# Editing a minibinder against bacterial tRNA (guanine-N(1)-)-methyltransferase

Target, bacterial tRNA (guanine-N(1)-)-methyltransferase: MRIDVLTLFPNMINSYIGESIISRAIENKIIEVNVIDFRSFSASKHKKVDDSPYGGGSGMVLSVQPIHDCLISIEGYKEALKIMMTPQGKTYHQTDAYELTKVNHMIILCGHYEGYDERIRDLFDLEISIGDYVLTGGEIGALVLIDSISRLIPNVLNKGDSFKDDSFSSYMLEHPHYTRPQVFNGKAVPDVLLSGNHKEIEKWRQEQSLKRTKERRPDLLKRGDDNGKV

Starting binder, 88 residues: GDDAEEVEKEVEAKLDSVKSRLDRFEEEVKKTDDPEFKKQYADAEQAYDRLNRRFERDKAEGEVEVDKKGFEARYRFLGLMLKILWNR

Predicted complex (target, then binder):
């Protein structure tokens, strides 16, 4: 899998992918992540990437030329799945991450300022939002995609880990977790977890998971019903 | 060749099927006050429009077979959007 990230702040991306399990996946050539500073494609003397919007208004807008020329410089850009990070995009969920693992080559554009020149949208296939909040740029969103996709690719996580058991793959929150010590601040680990009875432990875990989901994220139960029709 | 023509017909049929499904939801979306449902329809319609424009461009340039993998990736993602609508 190849991921090209178009950004004005390559160090934001490089710092993250250099420090995590993702860096090992890159070193082992399980994934390829290329970080491309599209400012270097600006035709202007001072490498300007933004300008005032036509028709007036406040703020600055990302210009089409540097992004266009950066995009077409990428080998295979026509076949690549081209994604814009934007708050108006489709809200990103675990099922989207799973589908993106099936893509061989993707290009992710990180936006800034008030947004993009509208003609940039015609160059891209998808708009993705990581939530209903405005960020200073798309880089955090791009990292959410890289992280969530990478962990789903075989041999990225430790052997024996199951990404299919996480909260958003099963549409339920995880059960409570306990580790040593058996007692902390007068609070003991539930006796069932100390029993060695695997069947009772699993029953307790499922009951706790459902209870927590009903209390904290009842919306996941609705989403699970919708996907359970699959 | 015949293979290129077969791929073109296959892609067109998939796009026609998506369009039919979107048209069925259009009247329901106009009647709802649910802003989330309206957004989900808008996302799917936009994705369809981008993919259909890509297909028409590829067809005009004789590139549909060459771009088959690119089309399939986008079609699967559009399928997720349609599944969300269907479960409404």
């Amino acid at each position: 899998m190849r991921i090209d990230v178009l950004t004005l702040f390559p160090n934001m991306i490089n710092s993250y992918i250099g420090e995590s399990i993702i860096s090992r996946a890159i070193e082992n050539k399980i994934i390829e992540v290329n970080v491309i500073d599209f400012r270097s494609f600006s035709a202007s003397k001072h490498k300007k990437v933004d300008d005032s919007p036509y028709g007036g208004g406040s703020g600055m807008v990302l210009s089409v030329q540097p992004i266009h020329d950066c995009l077409i410089s990428i080998e295979g850009y026509k076949e690549a799945l081209k994604i814009m990070m934007t708050p108006q995009g489709k809200t990103y969920h675990q099922t989207d991450a799973y589908e993106l693992t099936k893509v061989n080559h993707m290009i992710i554009l990180c936006g800034h300022y008030e947004g993009y020149d509208e003609r940039i949208r015609d160059l891209f296939d998808l708009e993705i939002s990581i939530g209903d909040y405005v960020l200073t740029g798309g880089e955090i969103g791009a990292l959410v995609l890289i992280d969530s996709i990478s962990r789903l690719i075989p041999n990225v996580l430790n052997k024996g880990d199951s990404f299919k058991d996480d909260s958003f793959s099963s549409y339920m929150l995880e059960h409570p977790h306990y580790t040593r010590p058996q007692v902390f601040n007068g609070k003991a680990v539930p006796d069932v977890l100390l029993s060695g009875n695997h069947k009772e432990i699993e029953k307790w875990r499922q009951e706790q998971s459902l209870k927590r989901t009903k209390e904290r994220r009842p919306d996941l139960l609705k989403r699970g019903d919708d996907n359970g029709k699959v | 060749g015949d293979d290129a023509e077969e791929v073109e017909k296959e892609v067109e049929a998939k796009l026609d099927s998506v369009k039919s499904r979107l048209d069925r939801f259009e009247e329901e979306v106009k009647k709802t006050d649910d802003p989330e449902f309206k957004k989900q329809y808008a996302d799917a319609e936009q994705a369809y429009d981008r993919l259909n424009r890509r297909f028409e461009r590829d067809k005009a340039e004789g590139e549909v077979e060459v771009d088959k993998k690119g089309f399939e990736a986008r079609y699967r993602f559009l399928g997720l959007m349609l599944k969300i609508l269907w479960n409404r």

Every structure and binding effect described here was computed, not measured.

## Side chains along binder helices 2 and 3

The first mutant, p.Ala47Leu, was inferior by the score to its parent, the starting binder. Binder Ala47, in helix 2, had no stable target contact, and with leucine the complex could not be modelled confidently. The larger side chain may not have fitted.

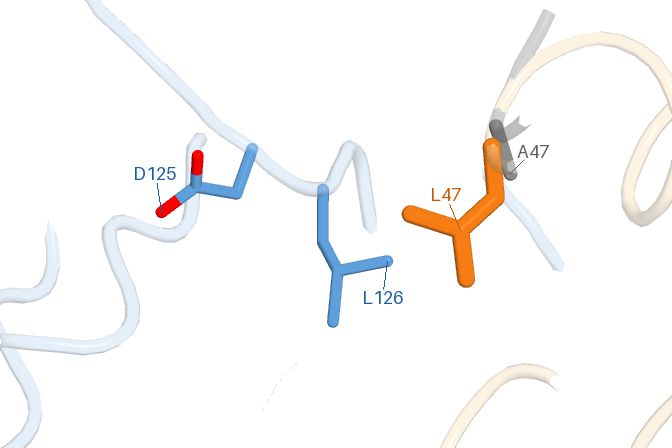
The p.Ala47Leu edit with target Asp125 and Leu126, showing the old side chain in gray, the new in orange and target residues in blue. Only one of the repeated predictions is pictured each time, with dashes for its possible hydrogen bonds; some don't hold up in repeat predictions, and the text doesn't count them.

The calculation disfavored p.Arg76Lys. In helix 3, binder Arg76 had formed a salt bridge with target Glu99 and rested against target Lys102. Lysine kept the charge but offered less reach and no flat guanidinium group, which may explain why this mutant's placement was uncertain.

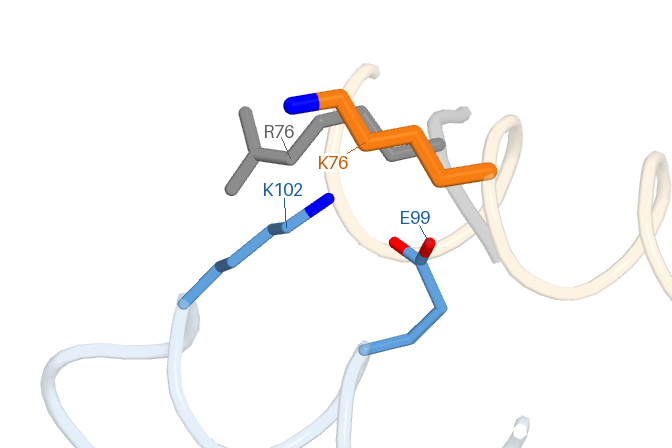
The p.Arg76Lys edit with target Glu99 and Lys102.

With p.Asp43Glu, the modelled interface deteriorated sharply. Binder Asp43, in helix 2, had only grazed target Gln88 and Lys90. One extra methylene left no reliable binding arrangement, suggesting that length mattered beside this target loop.

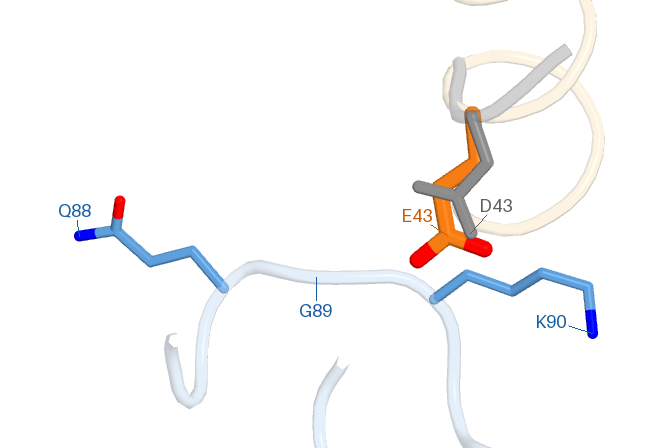
The p.Asp43Glu edit with target Gln88, Gly89 and Lys90.

The combination p.Asp43Glu + p.Arg74Val + p.Phe77Leu + p.Leu80Asp was predicted to be very damaging. In helix 3 it removed binder Arg74's salt bridge to target Asp125, the Phe77 ring that lay against target Lys90, Asp96, Leu100 and Leu126, and Leu80's contact with target Glu99. Its placement was unresolved, and since p.Asp43Glu was already damaging alone, the other edits could not be judged.

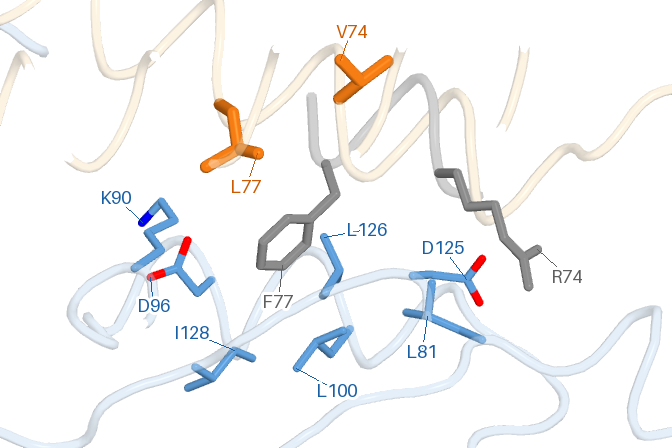
The p.Arg74Val and p.Phe77Leu edits, overlaid on the parent's pose, with target Leu81, Lys90, Leu100, Asp125 and Leu126.

The mutant p.Ala73Arg was far inferior by the score. Binder Ala73, in helix 3, had brushed target Val103, and arginine gave no dependable complex. A long, charged side chain probably suited this nonpolar neighbor poorly.

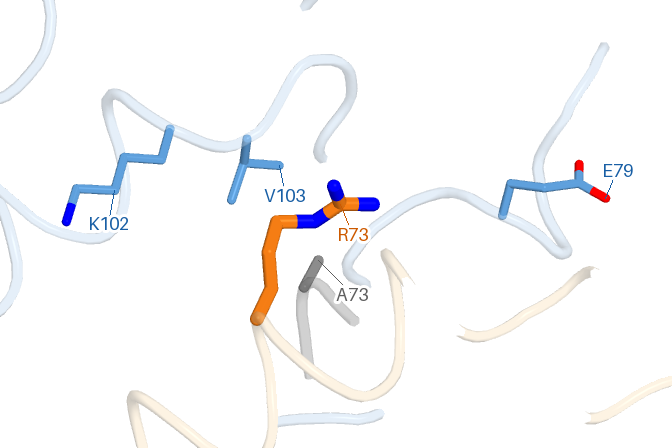
The p.Ala73Arg edit with target Glu79, Lys102 and Val103.

One helical turn earlier, p.Gly70Leu was predicted to be harmful. Binder Gly70 had made glancing contact with target Glu79, and the leucine mutant could not be placed reliably. Glycine may have let the helix approach more closely than a branched side chain would.

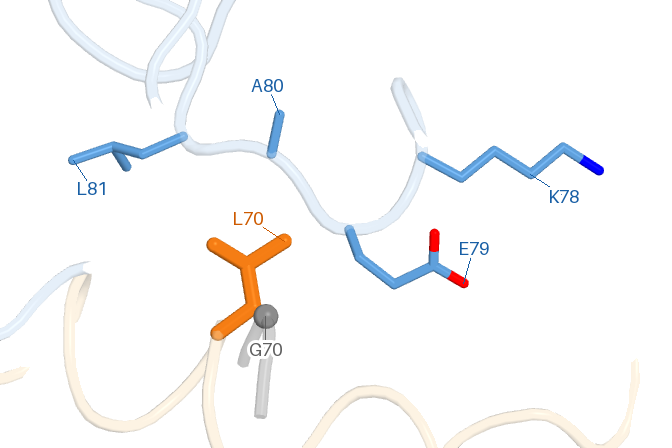
The p.Gly70Leu edit with target Lys78, Glu79, Ala80 and Leu81.

## The surface around target Lys78 and Asp125

The calculation strongly disfavored p.Arg54Glu + p.Asp67His + p.Arg74Tyr + p.Arg88Gln. Binder Arg54 (helix 2) and Arg74 had both formed salt bridges with target Asp125, besides hydrogen bonding to the backbone of target Lys78 and Ala80, respectively. Binder Asp67 had only skimmed the target, and Arg88 had no lasting contact. Losing positive charge near target Asp125 could explain the uncertain complex, though no edit was isolated.

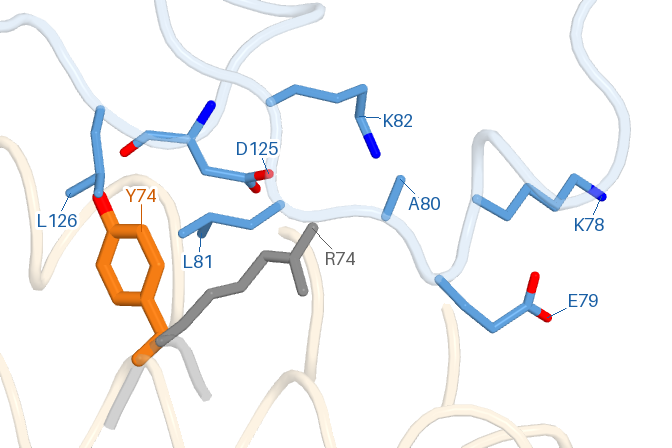
The p.Arg74Tyr edit, overlaid on the parent's pose, with target Ala80, Leu81, Lys82 and Asp125.

The modelled interface also deteriorated greatly with p.Glu63Trp + p.Asp67Glu + p.Arg74Lys + p.Phe77Leu, all in helix 3. Binder Glu63 and Asp67 had contributed little contact, so suspicion fell on trading Arg74's guanidinium for an amine and Phe77's ring for a smaller side chain. Without a trustworthy arrangement, this remained an inference.

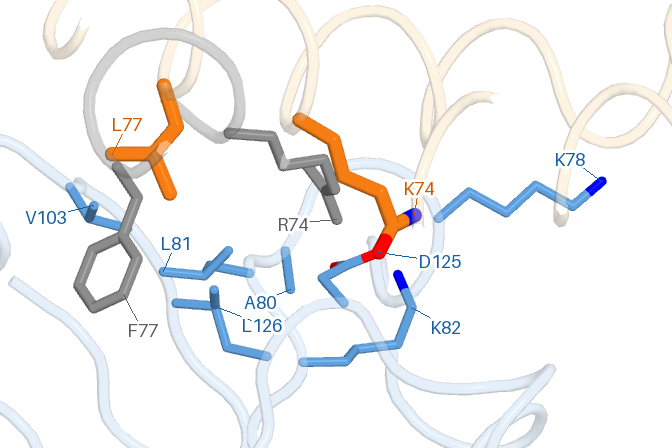
The p.Arg74Lys and p.Phe77Leu edits with target Ala80, Leu81, Asp125 and Leu126.

The combination p.Arg50Lys + p.Asp58Glu + p.Leu80Ala + p.Ile84Glu was predicted to be advantageous and became the parent. In helix 2, binder Lys50 gave up arginine's salt bridge with target Glu127, stayed against target Asp125 and hydrogen bonded to the backbone of target Arg121 and Phe124. Binder Glu58, like the aspartate before it, had no persistent contact.

In helix 3, binder Ala80 retained only a light touch on target Glu99. Where Ile84 had grazed target Lys90, Glu84 formed a salt bridge, albeit near the like charge of target Asp96. Binder Arg76 lost its bridge to target Glu99, and Asn87 its contact with target Asp226. The new polar bonds plausibly outweighed these losses, but no single edit could be credited.

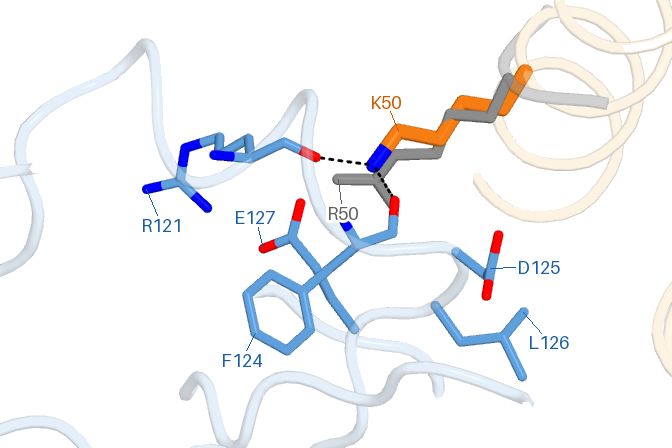
The p.Arg50Lys edit with target Arg121, Phe124, Asp125 and Glu127.

## The target loop at Gln88 to Lys90

Against this parent, p.Lys39Tyr + p.Asp43Asn + p.Arg76Lys + p.Phe77Ala was far inferior by the score. Binder Lys39, in helix 2, had hydrogen bonded to the backbone of target Gln88 and Gly89, while Asp43 rested on target Lys90. The mutant altered both, stripped away the Phe77 ring and repeated the disfavored edit at 76. No convincing complex emerged, and any of these changes could have contributed.

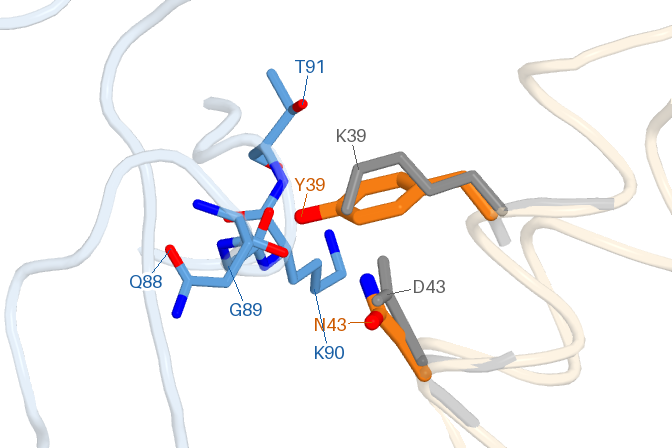
The p.Lys39Tyr and p.Asp43Asn edits, overlaid on the parent's pose, with target Gln88, Gly89, Lys90 and Thr91.

On the same parent, p.Asp43Glu was predicted to be very harmful. Binder Glu43 still lay against target Lys90, but binder Lys39 exchanged its backbone hydrogen bonds with target Gln88 and Gly89 for one to target Thr91. The longer acid may have drawn its neighbor out of position, which would also fit the earlier result.

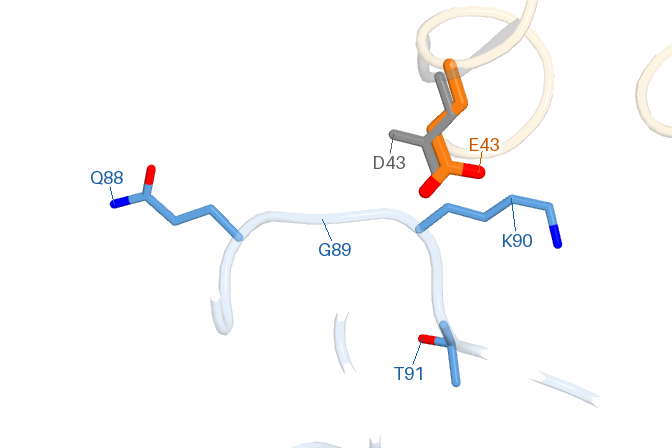
The p.Asp43Glu edit with target Gln88, Gly89, Lys90 and Thr91.

## The target helix at Thr95 to Glu99 and the loop at Lys78

The modelled interface improved greatly with p.Ala80His, which was carried forward. Where binder Ala80 had hardly reached target Glu99, histidine nestled against target Thr95 and Glu99 and hydrogen bonded to target Asp96. A ring with polar nitrogens seemed well suited to this acidic patch. Binder Phe77 also gained contact with target Glu99, binder Arg53 formed a salt bridge with target Asp122, and binder Asp67 no longer sat close to the like charge of target Glu79.

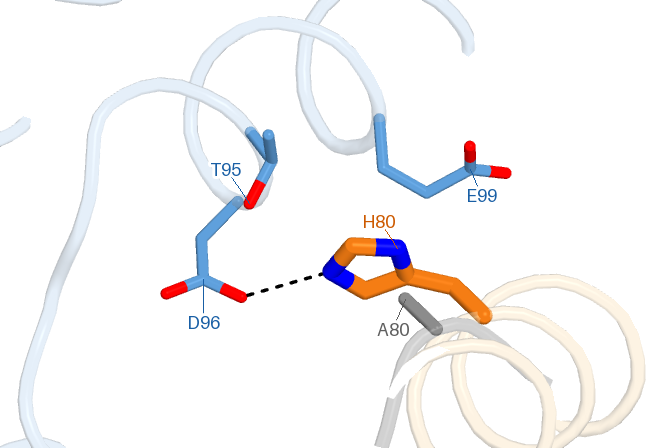
The p.Ala80His edit with target Thr95, Asp96 and Glu99.

The edit p.Asp67Ala was predicted to be tolerated, scoring about level with the parent, and was not kept. Binder Asp67's faint contacts with target Lys78 and Glu79 disappeared, while binder Lys69 settled against Glu79. The aspartate apparently contributed little.

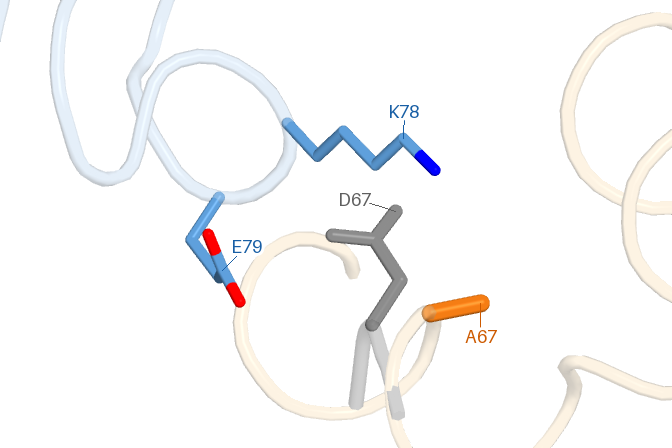
The p.Asp67Ala edit with target Lys78 and Glu79.

The calculation heavily disfavored p.His80Leu. Binder Leu80 kept contact with target Glu99 but lost histidine's contact with target Thr95 and hydrogen bond to target Asp96. Although binder Arg74 gained contacts, binder Asp43, Gln46 and Arg53 lost theirs with target Lys90, Glu127 and Asp122, respectively, suggesting a wider shift.

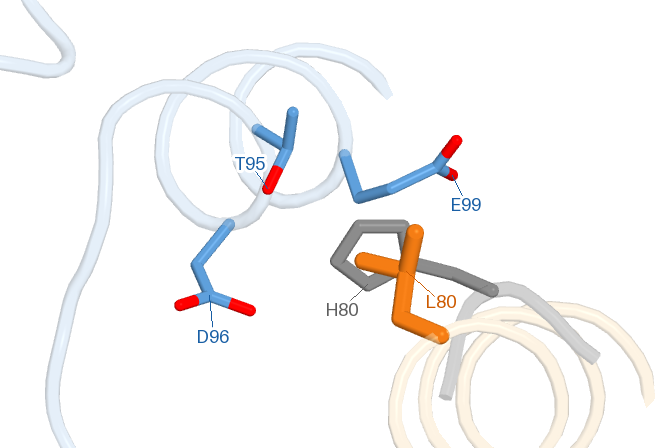
The p.His80Leu edit with target Thr95, Asp96 and Glu99.

The mutant p.Arg54Lys was superior by the score and became the parent. Binder Lys54 preserved the hydrogen bond to the backbone of target Lys78 without arginine's closeness to the positive target Lys82, probably easing repulsion. Binder Arg74 also gained a hydrogen bond to the backbone of target Glu79 and contact with target Leu81, while binder Lys69 came to rest on Glu79.

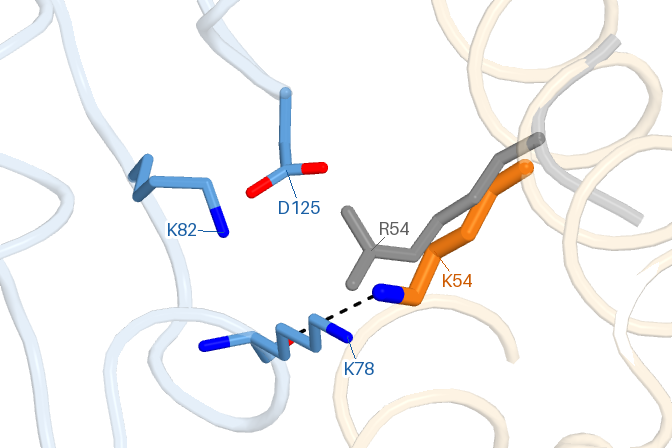
The p.Arg54Lys edit with target Lys78, Lys82 and Asp125.

The combination p.Lys39Gln + p.Lys50Arg + p.Arg74Tyr + p.Phe77Ala was predicted to be severely damaging. It replaced binder Lys39, Lys50 and Arg74, all hydrogen bonded to target backbone, and removed Phe77's broad contact. The mutant could not be positioned with confidence, and the cost could not be divided among its edits.

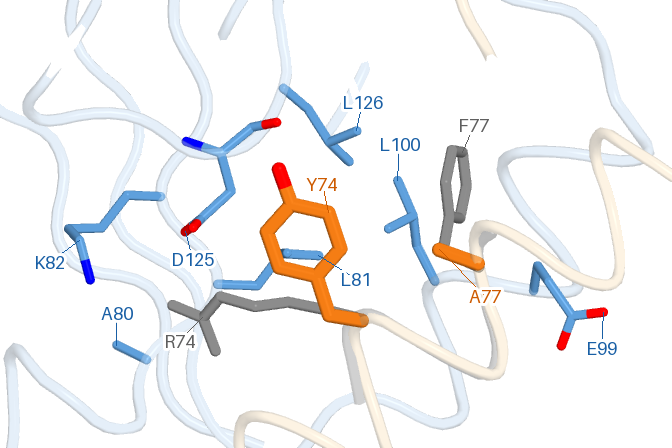
The p.Arg74Tyr and p.Phe77Ala edits, overlaid on the parent's pose, with target Leu81, Leu100, Asp125 and Leu126.

Applied to the Lys54 parent, p.His80Leu made the modelled interface deteriorate steeply. Binder Leu80 touched target Thr95, Asp96 and Glu99 but could not hydrogen bond. Binder Glu63 lost a salt bridge with target Lys78, and binder Lys69 and Phe77 lost contact with target Glu79 and Glu99, respectively. Both leucine mutants suggested that filling this space without a polar partner for Asp96 was insufficient.

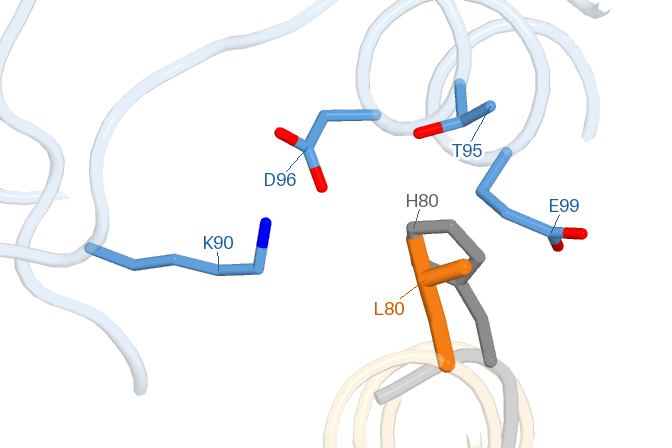
The p.His80Leu edit with target Lys90, Thr95, Asp96 and Glu99.

## The whole interface

The best design carried p.Arg50Lys + p.Arg54Lys + p.Asp58Glu + p.Leu80His + p.Ile84Glu. It was far superior to the start by the score, with a confidently modelled interface.

Final binder: GDDAEEVEKEVEAKLDSVKSRLDRFEEEVKKTDDPEFKKQYADAEQAYDKLNRKFEREKAEGEVEVDKKGFEARYRFLGHMLKELWNR

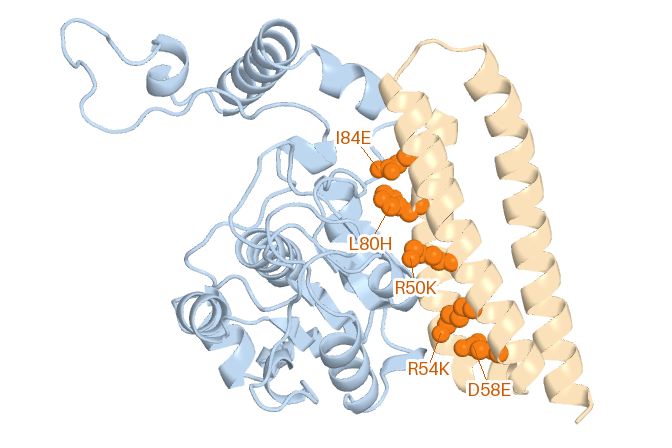
The final complex, with the target pale blue, the binder pale orange and side chains differing from the start as orange spheres.

The predictions favored positive binder side chains hydrogen bonding to target backbone: Lys39 at Gln88 and Gly89, Lys50 at Arg121 and Phe124, Lys54 at Lys78, and Arg74 at Lys78 through Ala80, with a salt bridge to Asp125. They also favored designs retaining aromatic Phe77 against target Leu100 and Leu126, and Glu84 paired with target Lys90. Of these positions, only 54 was edited alone. The clearest gain came from binder His80, a polar ring facing target Thr95, Asp96 and Glu99.

Binder position 67 tolerated alanine, but the predictions favored short Asp43, small residues at 47, 70 and 73, and arginine over lysine at 76. They argued against glutamate at 43, bulk at those small positions, leucine in place of His80, and combinations that removed Arg74 or Phe77.